Fitting a nanobody to a helical patch on a DUF2442 protein

A tryptophan on a protein surface poses a particular chemical problem. Its broad, mostly nonpolar ring rewards burial, but a partner that covers it must also accommodate the polar side chains and backbone groups nearby. The site considered here, on a DUF2442 domain-containing protein from Holophagaceae, combined such a ring with a proline and several polar and charged residues in a largely helical patch. All structures and effects on binding came from a prediction model, and none was measured.

Target sequence: MDVEEVKFMDIMNTVNALDTKARRVWVESGRILLETEDGRTVAVPVSTYPQLAWGKDEDLKKVRLLGGGKMIHWPRLEEALRPSDLLRDGKVC

Starting nanobody (VHH): QVQLQESGGGLVQAGGSLRLSCAASGNISSISATGWYRQAPGKEREFVAGIVPSGTVYADSVKGRFTISRDNAKNTVYLQMNSLKPEDTAVYYCAAKEDYGDPDYWGQGTQVTVSS

Predicted starting complex, target first:
Amino acid sequence: MDVEEVKFMDIMNTVNALDTKARRVWVESGRILLETEDGRTVAVPVSTYPQLAWGKDEDLKKVRLLGGGKMIHWPRLEEALRPSDLLRDGKVC
Amino acid sequence: QVQLQESGGGLVQAGGSLRLSCAASGNISSISATGWYRQAPGKEREFVAGIVPSGTVYADSVKGRFTISRDNAKNTVYLQMNSLKPEDTAVYYCAAKEDYGDPDYWGQGTQVTVSS
């Protein structure tokens, strides 16, 4: 894959990430798992976000979707992330 | 197999400053996060500040007054406490985590007393 092909793929991935809604989110074994409506699954270590890294295990697991999947919220930890944040920081499974 | 040793506590007048140190030894490569908790008499232990590679986090009650930092060469985490208030009086505990959730290791604690 040449340099121009890689640049085009990066642009298309960025556009898709901005449009993406979460279908499901959960925390397992120290990772945030995101399943997107377009079928991607990504994992992000909870330590990526300092507010989550110091949260109690029970509070980490109380994660919810808001806005039809536009926002990922931890009410007990006062942290909110967008699916695009996780797609940027995580690895596709 | 991780040992944490706090130092730097003491008696200080309100408005003053103290710097706490937490030196880690043992299997320190397994630690992903280090931080500080405190416990005032008759109260539950509460989170104060924490540091991970991605950044720092502070309790609302100490934001703007306390700064956590790390010296990797010395395996030491510091808590710089400025503008101290009598309500900051507590035993301060260093804590470390191998994974997410509750801390796995605790120091013995160091007393900080802030007089009016």
């Amino acid at each position: 894959m040449d340099v121009e092909e890689v640049k085009f793929m990066d642009i298309m991935n960025t556009v898709n990430a901005l449009d993406t809604k979460a279908r499901r989110v959960w925390v397992e074994s120290g990772r945030i798992l995101l399943e997107t409506e377009d079928g991607r699954t990504v994992a992000v270590p909870v330590s990526t976000y300092p507010q989550l890294a110091w949260g109690k295990d029970e509070d980490l697991k109380k994660v919810r979707l808001l806005g039809g999947g536009k926002m990922i919220h931890w009410p007990r930890l006062e942290e909110a992330l967008r699916p695009s944040d996780l797609l940027r920081d995580g690895k596709v499974c | 197999q991780v040992q944490l040793q706090e130092s730097g506590g003491g008696l200080v007048q309100a408005g003053g400053s103290l710097r706490l140190s937490c030196a880690a030894s043992g299997n320190i490569s397994s630690i992903s996060a280090t931080g500080w908790y405190r416990q005032a008499p008759g109260k539950e232990r509460e989170f104060v500040a924490g540091i991970v590679p991605s950044g720092t986090v502070y309790a609302d009650s100490v934001k703007g007054r306390f700064t956590i930092s790390r010296d990797n060469a010395k395996n030491t985490v510091y808590l710089q406490m400025n503008s101290l208030k009598p309500e900051d009086t507590a035993v301060y505990y260093c804590a470390a985590k191998e994974d997410y959730g509750d801390p796995d290791y605790w120091g013995q604690g160091t007393q900080v007393t802030v007089s009016s």

Residues are numbered sequentially along each chain, without an antibody numbering scheme. At the outset, the binder surrounded target W54 with A33, Y37, F47, V57 and K97. Binder V52 lay against target P50, S54 hydrogen-bonded to the backbone of target T48, and Y100 rested on the target's S29 and G30. Each candidate was built from, and compared with, the best design so far, and all changes were in the binder.

The first candidate, G55→I/K97→I, was predicted to destabilize the complex. In CDR2, G55 had only grazed target P50, whereas K97 in CDR3 had lain against target W54 and hydrogen-bonded to the backbone of A53. The model could not place the variant reliably, so neither isoleucine could be singled out. Both changes were discarded.

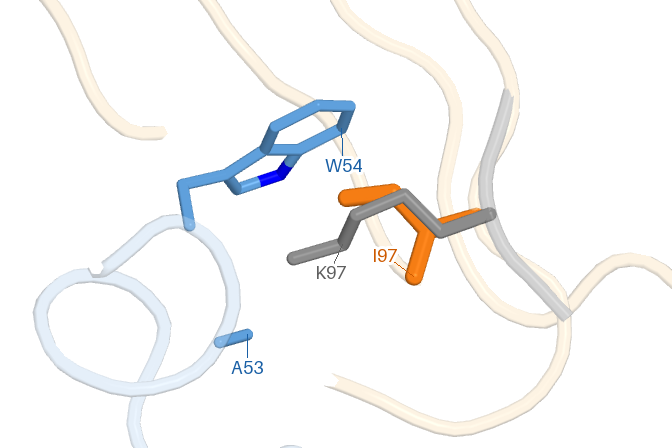
K97→I overlaid on the earlier pose near target A53 and W54, with the old side chain gray, the new one orange and target residues blue. Throughout, dashed lines are the polar contacts of just the one model drawn; the text goes by what most predictions agree on, which may be fewer bonds.

T34→K, in CDR1, was predicted to be damaging. The threonine had made only marginal contact with target W54, and the lysine variant had no dependable docked position. The contacts did not explain the result, and threonine was kept.

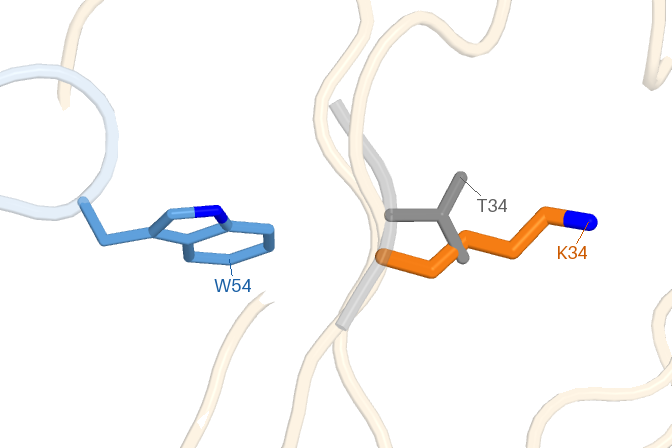
T34→K beside target W54.

The CDR3 pair G101→Y/D102→N was also predicted to weaken the complex. G101 had brushed target D57, and D102 had no stable partner. An aromatic ring may have crowded the space that glycine left open, but with two changes and an uncertain pose this remained conjecture. Neither was retained.

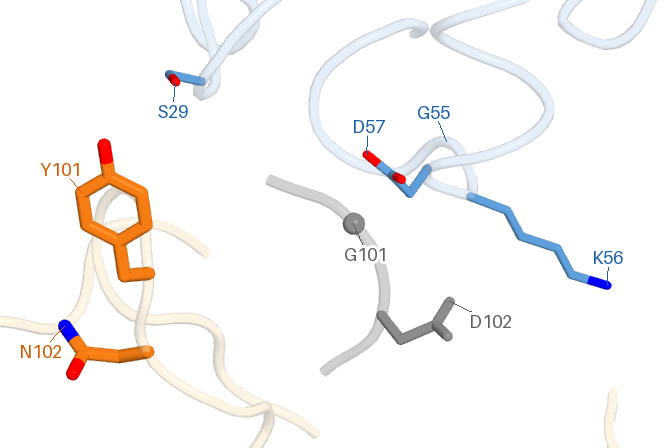
G101→Y/D102→N overlaid on the earlier pose near target S29, G55, K56 and D57.

V57→A, in CDR2, was predicted to stabilize the complex greatly. Valine had touched target P50, Q51 and W54, while alanine kept only the proline and glutamine. In exchange, binder V52 reached W54, and the backbone of binder Y58 formed a hydrogen bond to Q51. Removing two methyl groups apparently let the neighbouring residues settle against the target. This became the best design so far.

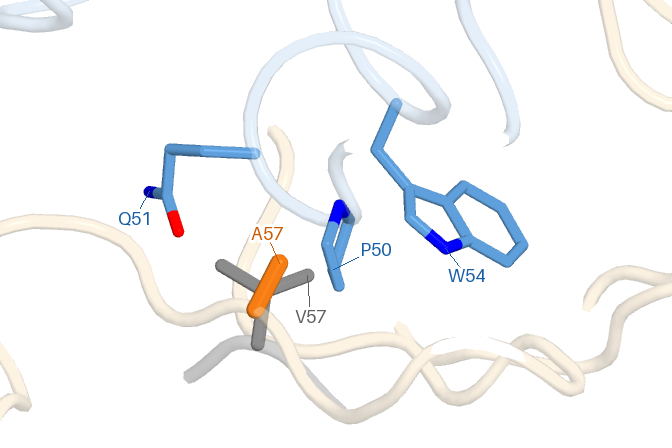
V57→A with target P50, Q51 and W54.

V52→T, also in CDR2, was predicted to be damaging. Valine had bridged target P50 and W54, but threonine held only W54. The two side chains have nearly the same shape, so the likely fault was a hydroxyl replacing a methyl against nonpolar rings. Valine stayed.

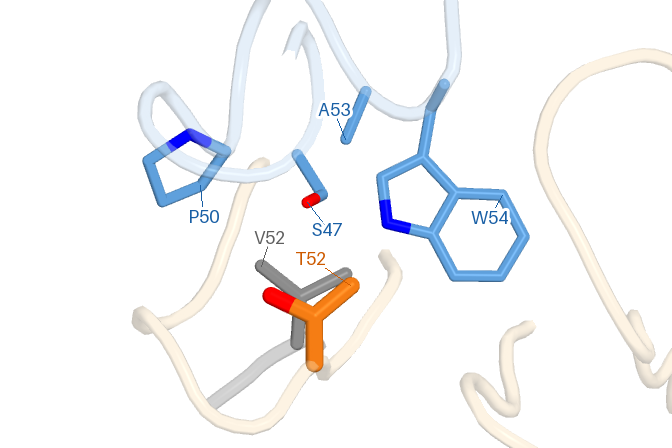
V52→T among target S47, P50, A53 and W54.

The combination V52→T/D102→E was likewise predicted to destabilize the complex. Here threonine gave up valine's packing and merely skimmed target S47, A53 and W54, while binder S54 lost contact with P50. Glutamate at 102, like aspartate, found no lasting partner. The pair was dropped, and its result agreed with that of threonine alone.

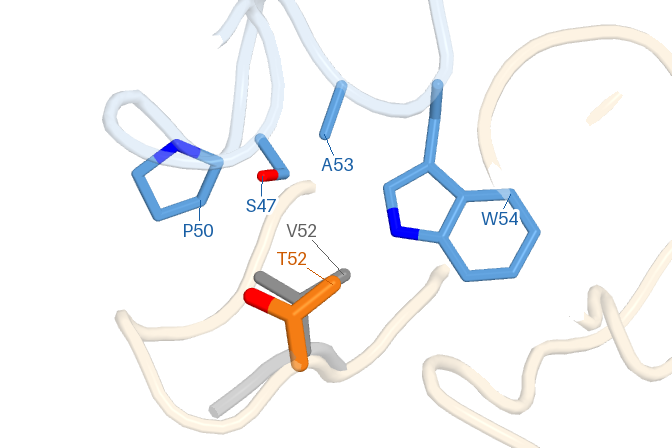
V52→T, from the double change, with target S47, P50, A53 and W54.

A95→L, at the base of CDR3, was predicted to be damaging. Leucine turned alanine's faint contact with target W54 into real packing, and binder Y100 gained contact with target R31. However, binder V52 left W54, and binder S54 lost its contact with target T48 and the hydrogen bond it had been making to the backbone of S47. The added bulk seemed to displace CDR2, so alanine was kept.

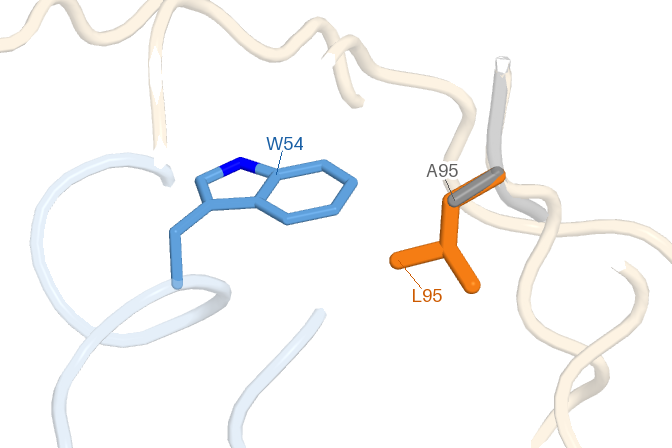
A95→L beside target W54, with the old binder overlaid on the new pose.

Y58→W/A59→L, in CDR2, was predicted to be tolerated, with essentially no change in stability. Position 58 bonded to target Q51 through its backbone, which tryptophan could do as well as tyrosine, and neither residue at 59 engaged the target steadily. Binder V52 picked up target A53 without evident benefit. The changes were not carried forward.

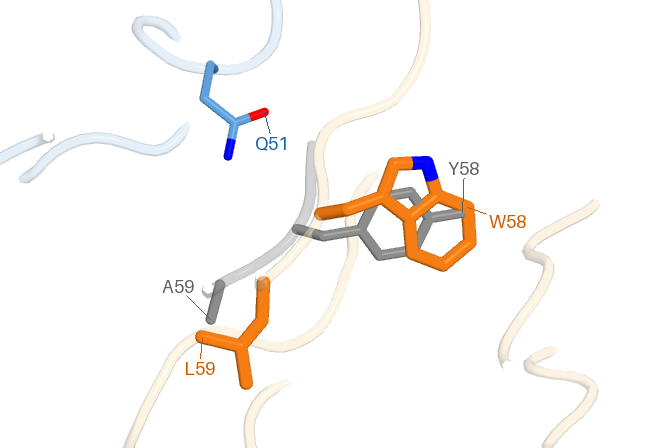
Y58→W/A59→L near target Q51.

A33→G/K97→L, spanning CDR1 and CDR3, was predicted to be advantageous. Glycine largely withdrew from target W54, while leucine kept lysine's contact with the ring and gave up its hydrogen bond to target A53. Binder V52 gained A53, and binder Y100 left target S29 to lie against V46 and hydrogen-bond to the backbone of G30. Extra room and an uncharged neighbour could both have suited the tryptophan, but their contributions were not separated. The pair entered the best design so far.

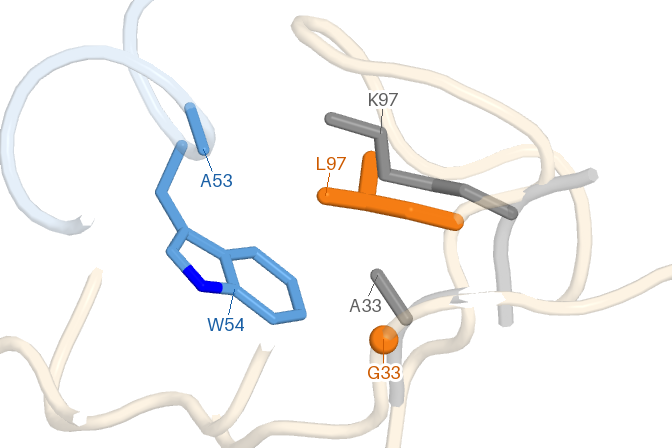
A33→G/K97→L with target A53 and W54.

G35→L, in CDR1, was predicted to destabilize the complex severely. Glycine had been just within reach of target W54, and with leucine the model found no convincing arrangement. The side chain probably occupied space needed by the ring, and it was rejected.

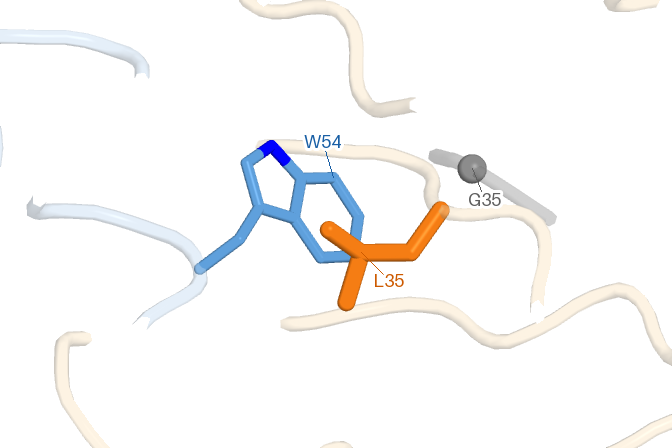
G35→L overlaid on the earlier pose beside target W54.

T34→K, tried again in the current background, was predicted to be tolerated, leaving stability about the same. Lysine, like threonine, scarcely met target W54. The earlier penalty therefore seemed to depend on the surrounding design more than on lysine itself. With nothing gained, threonine remained.

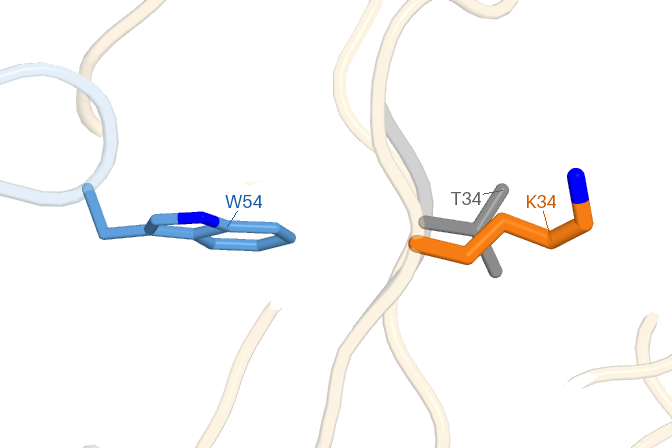
The repeated T34→K change beside target W54.

G50→P, in CDR2, was predicted to be highly damaging. This glycine also bordered target W54, and the variant could not be docked with confidence. Proline adds bulk, restricts the backbone and removes an amide hydrogen, any of which could have disturbed the surface next to the ring. Glycine was retained.

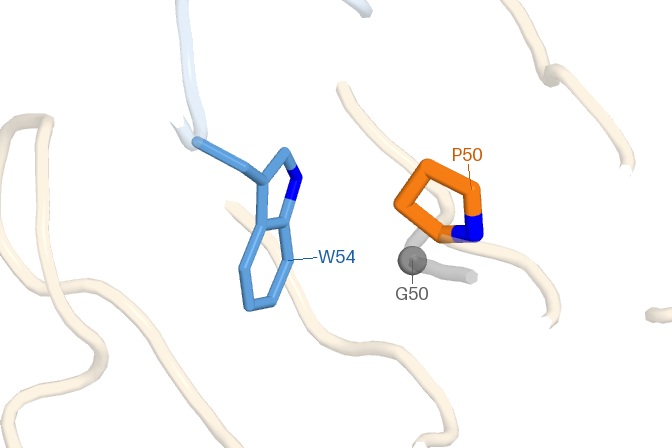
Binder G50→P beside target W54.

For V52→Y/S54→Y, the prediction was a strong destabilization. Tyrosine at 52 touched target S47 and A53 but lost valine's contacts with P50 and W54. Tyrosine at 54 rested on S47, without serine's hydrogen bond to that backbone or its packing against T48 and P50. Together the rings appeared too large for this close-fitting part of CDR2, and both were discarded.

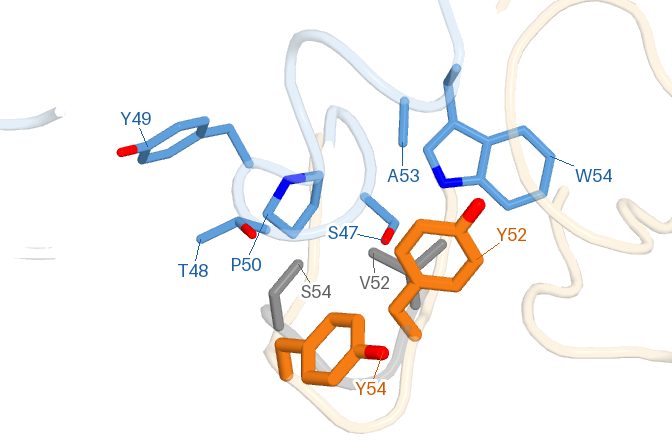
V52→Y/S54→Y facing target S47, T48, P50, A53 and W54.

G101→W was predicted to be very damaging. By this stage, binder G101 made a backbone-to-backbone hydrogen bond with target A53. Tryptophan replaced it with packing against target S29, G30 and D57, while binder Y100 gained target S47 and lost L60. The new contacts evidently did not compensate for the close backbone approach, so glycine stayed.

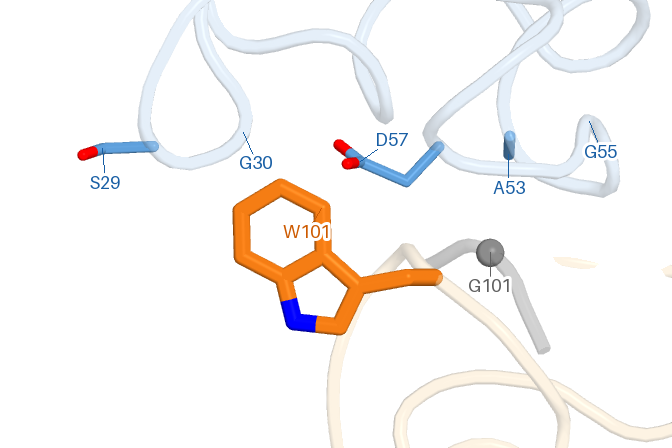
G101→W with target S29, G30, A53 and D57.

G101→L was predicted to destabilize the complex sharply as well. Leucine lay against target D57, the backbone bond to A53 disappeared, and binder Y100 also lost A53. Since aromatic and aliphatic replacements both removed the bond, glycine's small size or backbone freedom was probably what mattered. It was again retained.

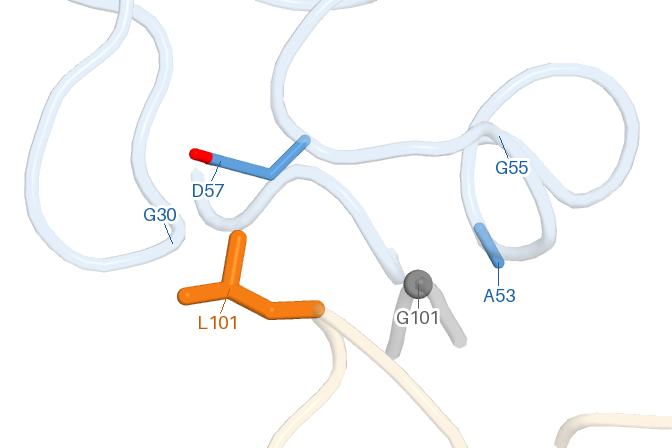
G101→L with target G30, A53, G55 and D57.

S54→D/L97→A was predicted to be severely damaging. Serine had bonded to the backbone of target S47 and touched T48 and P50, while leucine had covered part of target W54. No trustworthy pose emerged. Aspartate lacks serine's donor hydroxyl and alanine offers less nonpolar surface, so either could have been responsible. Neither was kept.

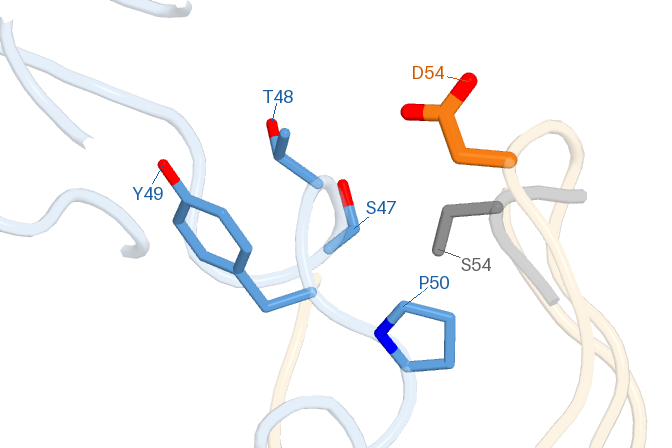
S54→D near target S47, T48, Y49 and P50.

T34→A/S54→L was predicted to lower stability greatly. Alanine at 34 stayed as peripheral to target W54 as threonine had been. Leucine at 54 kept target T48 but lost P50 and the hydrogen bond to S47. Binder V52 also released target A53, and binder Y58 lost its bond to Q51. These losses pointed toward the serine replacement, although it was not tested alone, and the pair was rejected.

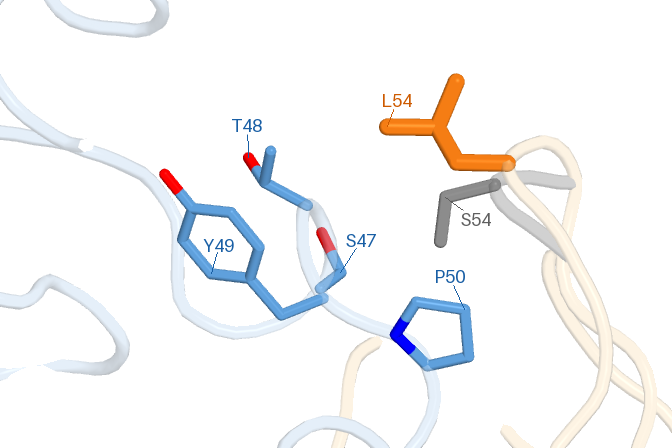
S54→L near target S47, T48, Y49 and P50.

A57→L was predicted to be strongly destabilizing. Leucine kept alanine's contacts with target P50 and Q51 and added W54, much as the original valine had. Meanwhile binder Y58 lost its bond to Q51, and binder V52 lost target A53. Both larger residues thus reached the tryptophan at the expense of the same hydrogen bond, suggesting that they propped the surfaces apart. Alanine remained.

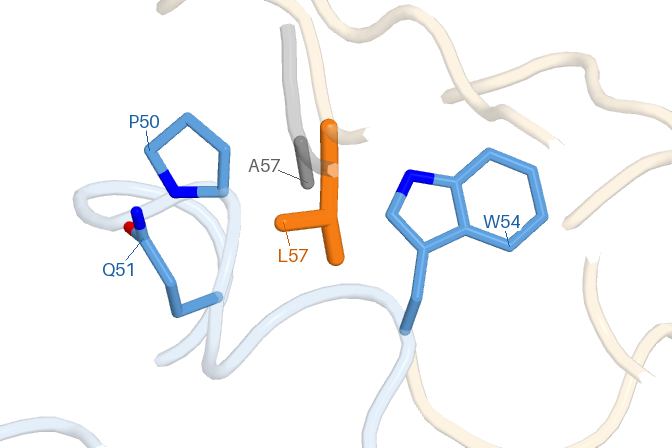
A57→L with target P50, Q51 and W54.

P103→G, in CDR3, was predicted to be highly damaging. Proline had only glanced off target W54, and glycine made no steady contact. Yet binder Y100 lost its hydrogen bond to target G30 and its packing on A53, and binder Y58 lost its bond to Q51. Proline's rigidity may have held the loop in a productive shape, and it was kept.

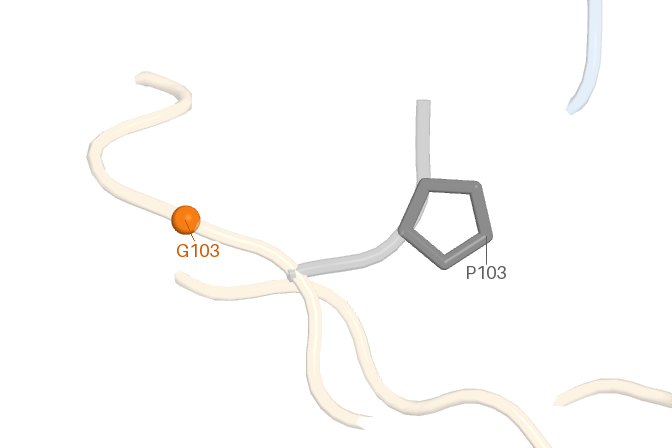
P103→G with the old binder overlaid on the new pose, and no target residue close enough to be drawn.

The best design overall carried A33→G/V57→A/K97→L. It was predicted to form a far more stable complex than the starting nanobody, and its interface was modelled with confidence.

Final sequence: QVQLQESGGGLVQAGGSLRLSCAASGNISSISGTGWYRQAPGKEREFVAGIVPSGTAYADSVKGRFTISRDNAKNTVYLQMNSLKPEDTAVYYCAALEDYGDPDYWGQGTQVTVSS

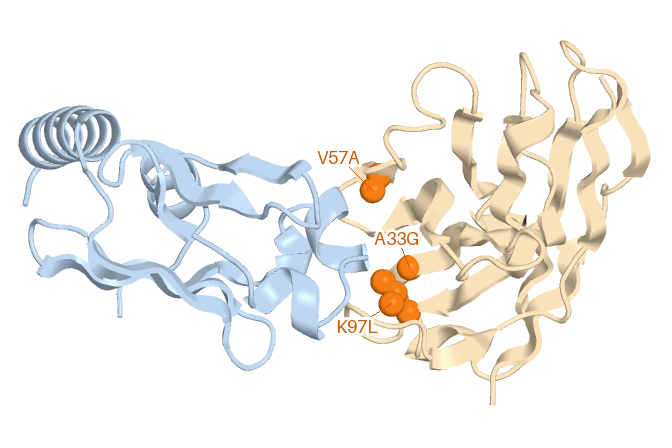
The whole final complex, with the target pale blue, the binder pale orange and side chains that differ from the start shown as orange spheres.

For this target, the predictions favored a roomy, nonpolar enclosure for W54, formed by binder Y37, F47, V52 and L97, with small residues at 33, 35, 50 and 95. Along the target's S47 to Q51 stretch, they favored nonpolar valine at binder position 52, a small hydrogen-bonding serine at 54, and alanine at 57, which accompanied the backbone bond from Y58 to Q51. In CDR3, Y100 engaged target G30, V46, A53 and L60, glycine at 101 allowed a backbone bond to A53, and proline was preferred to glycine at 103. Binder D60 remained near the like-charged target E78, a possible repulsion that went untested. The changes to avoid were polarity at 52, loosening of CDR3, and added bulk at the small positions, where extra side-chain contact repeatedly came at the cost of hydrogen bonds involving the backbone.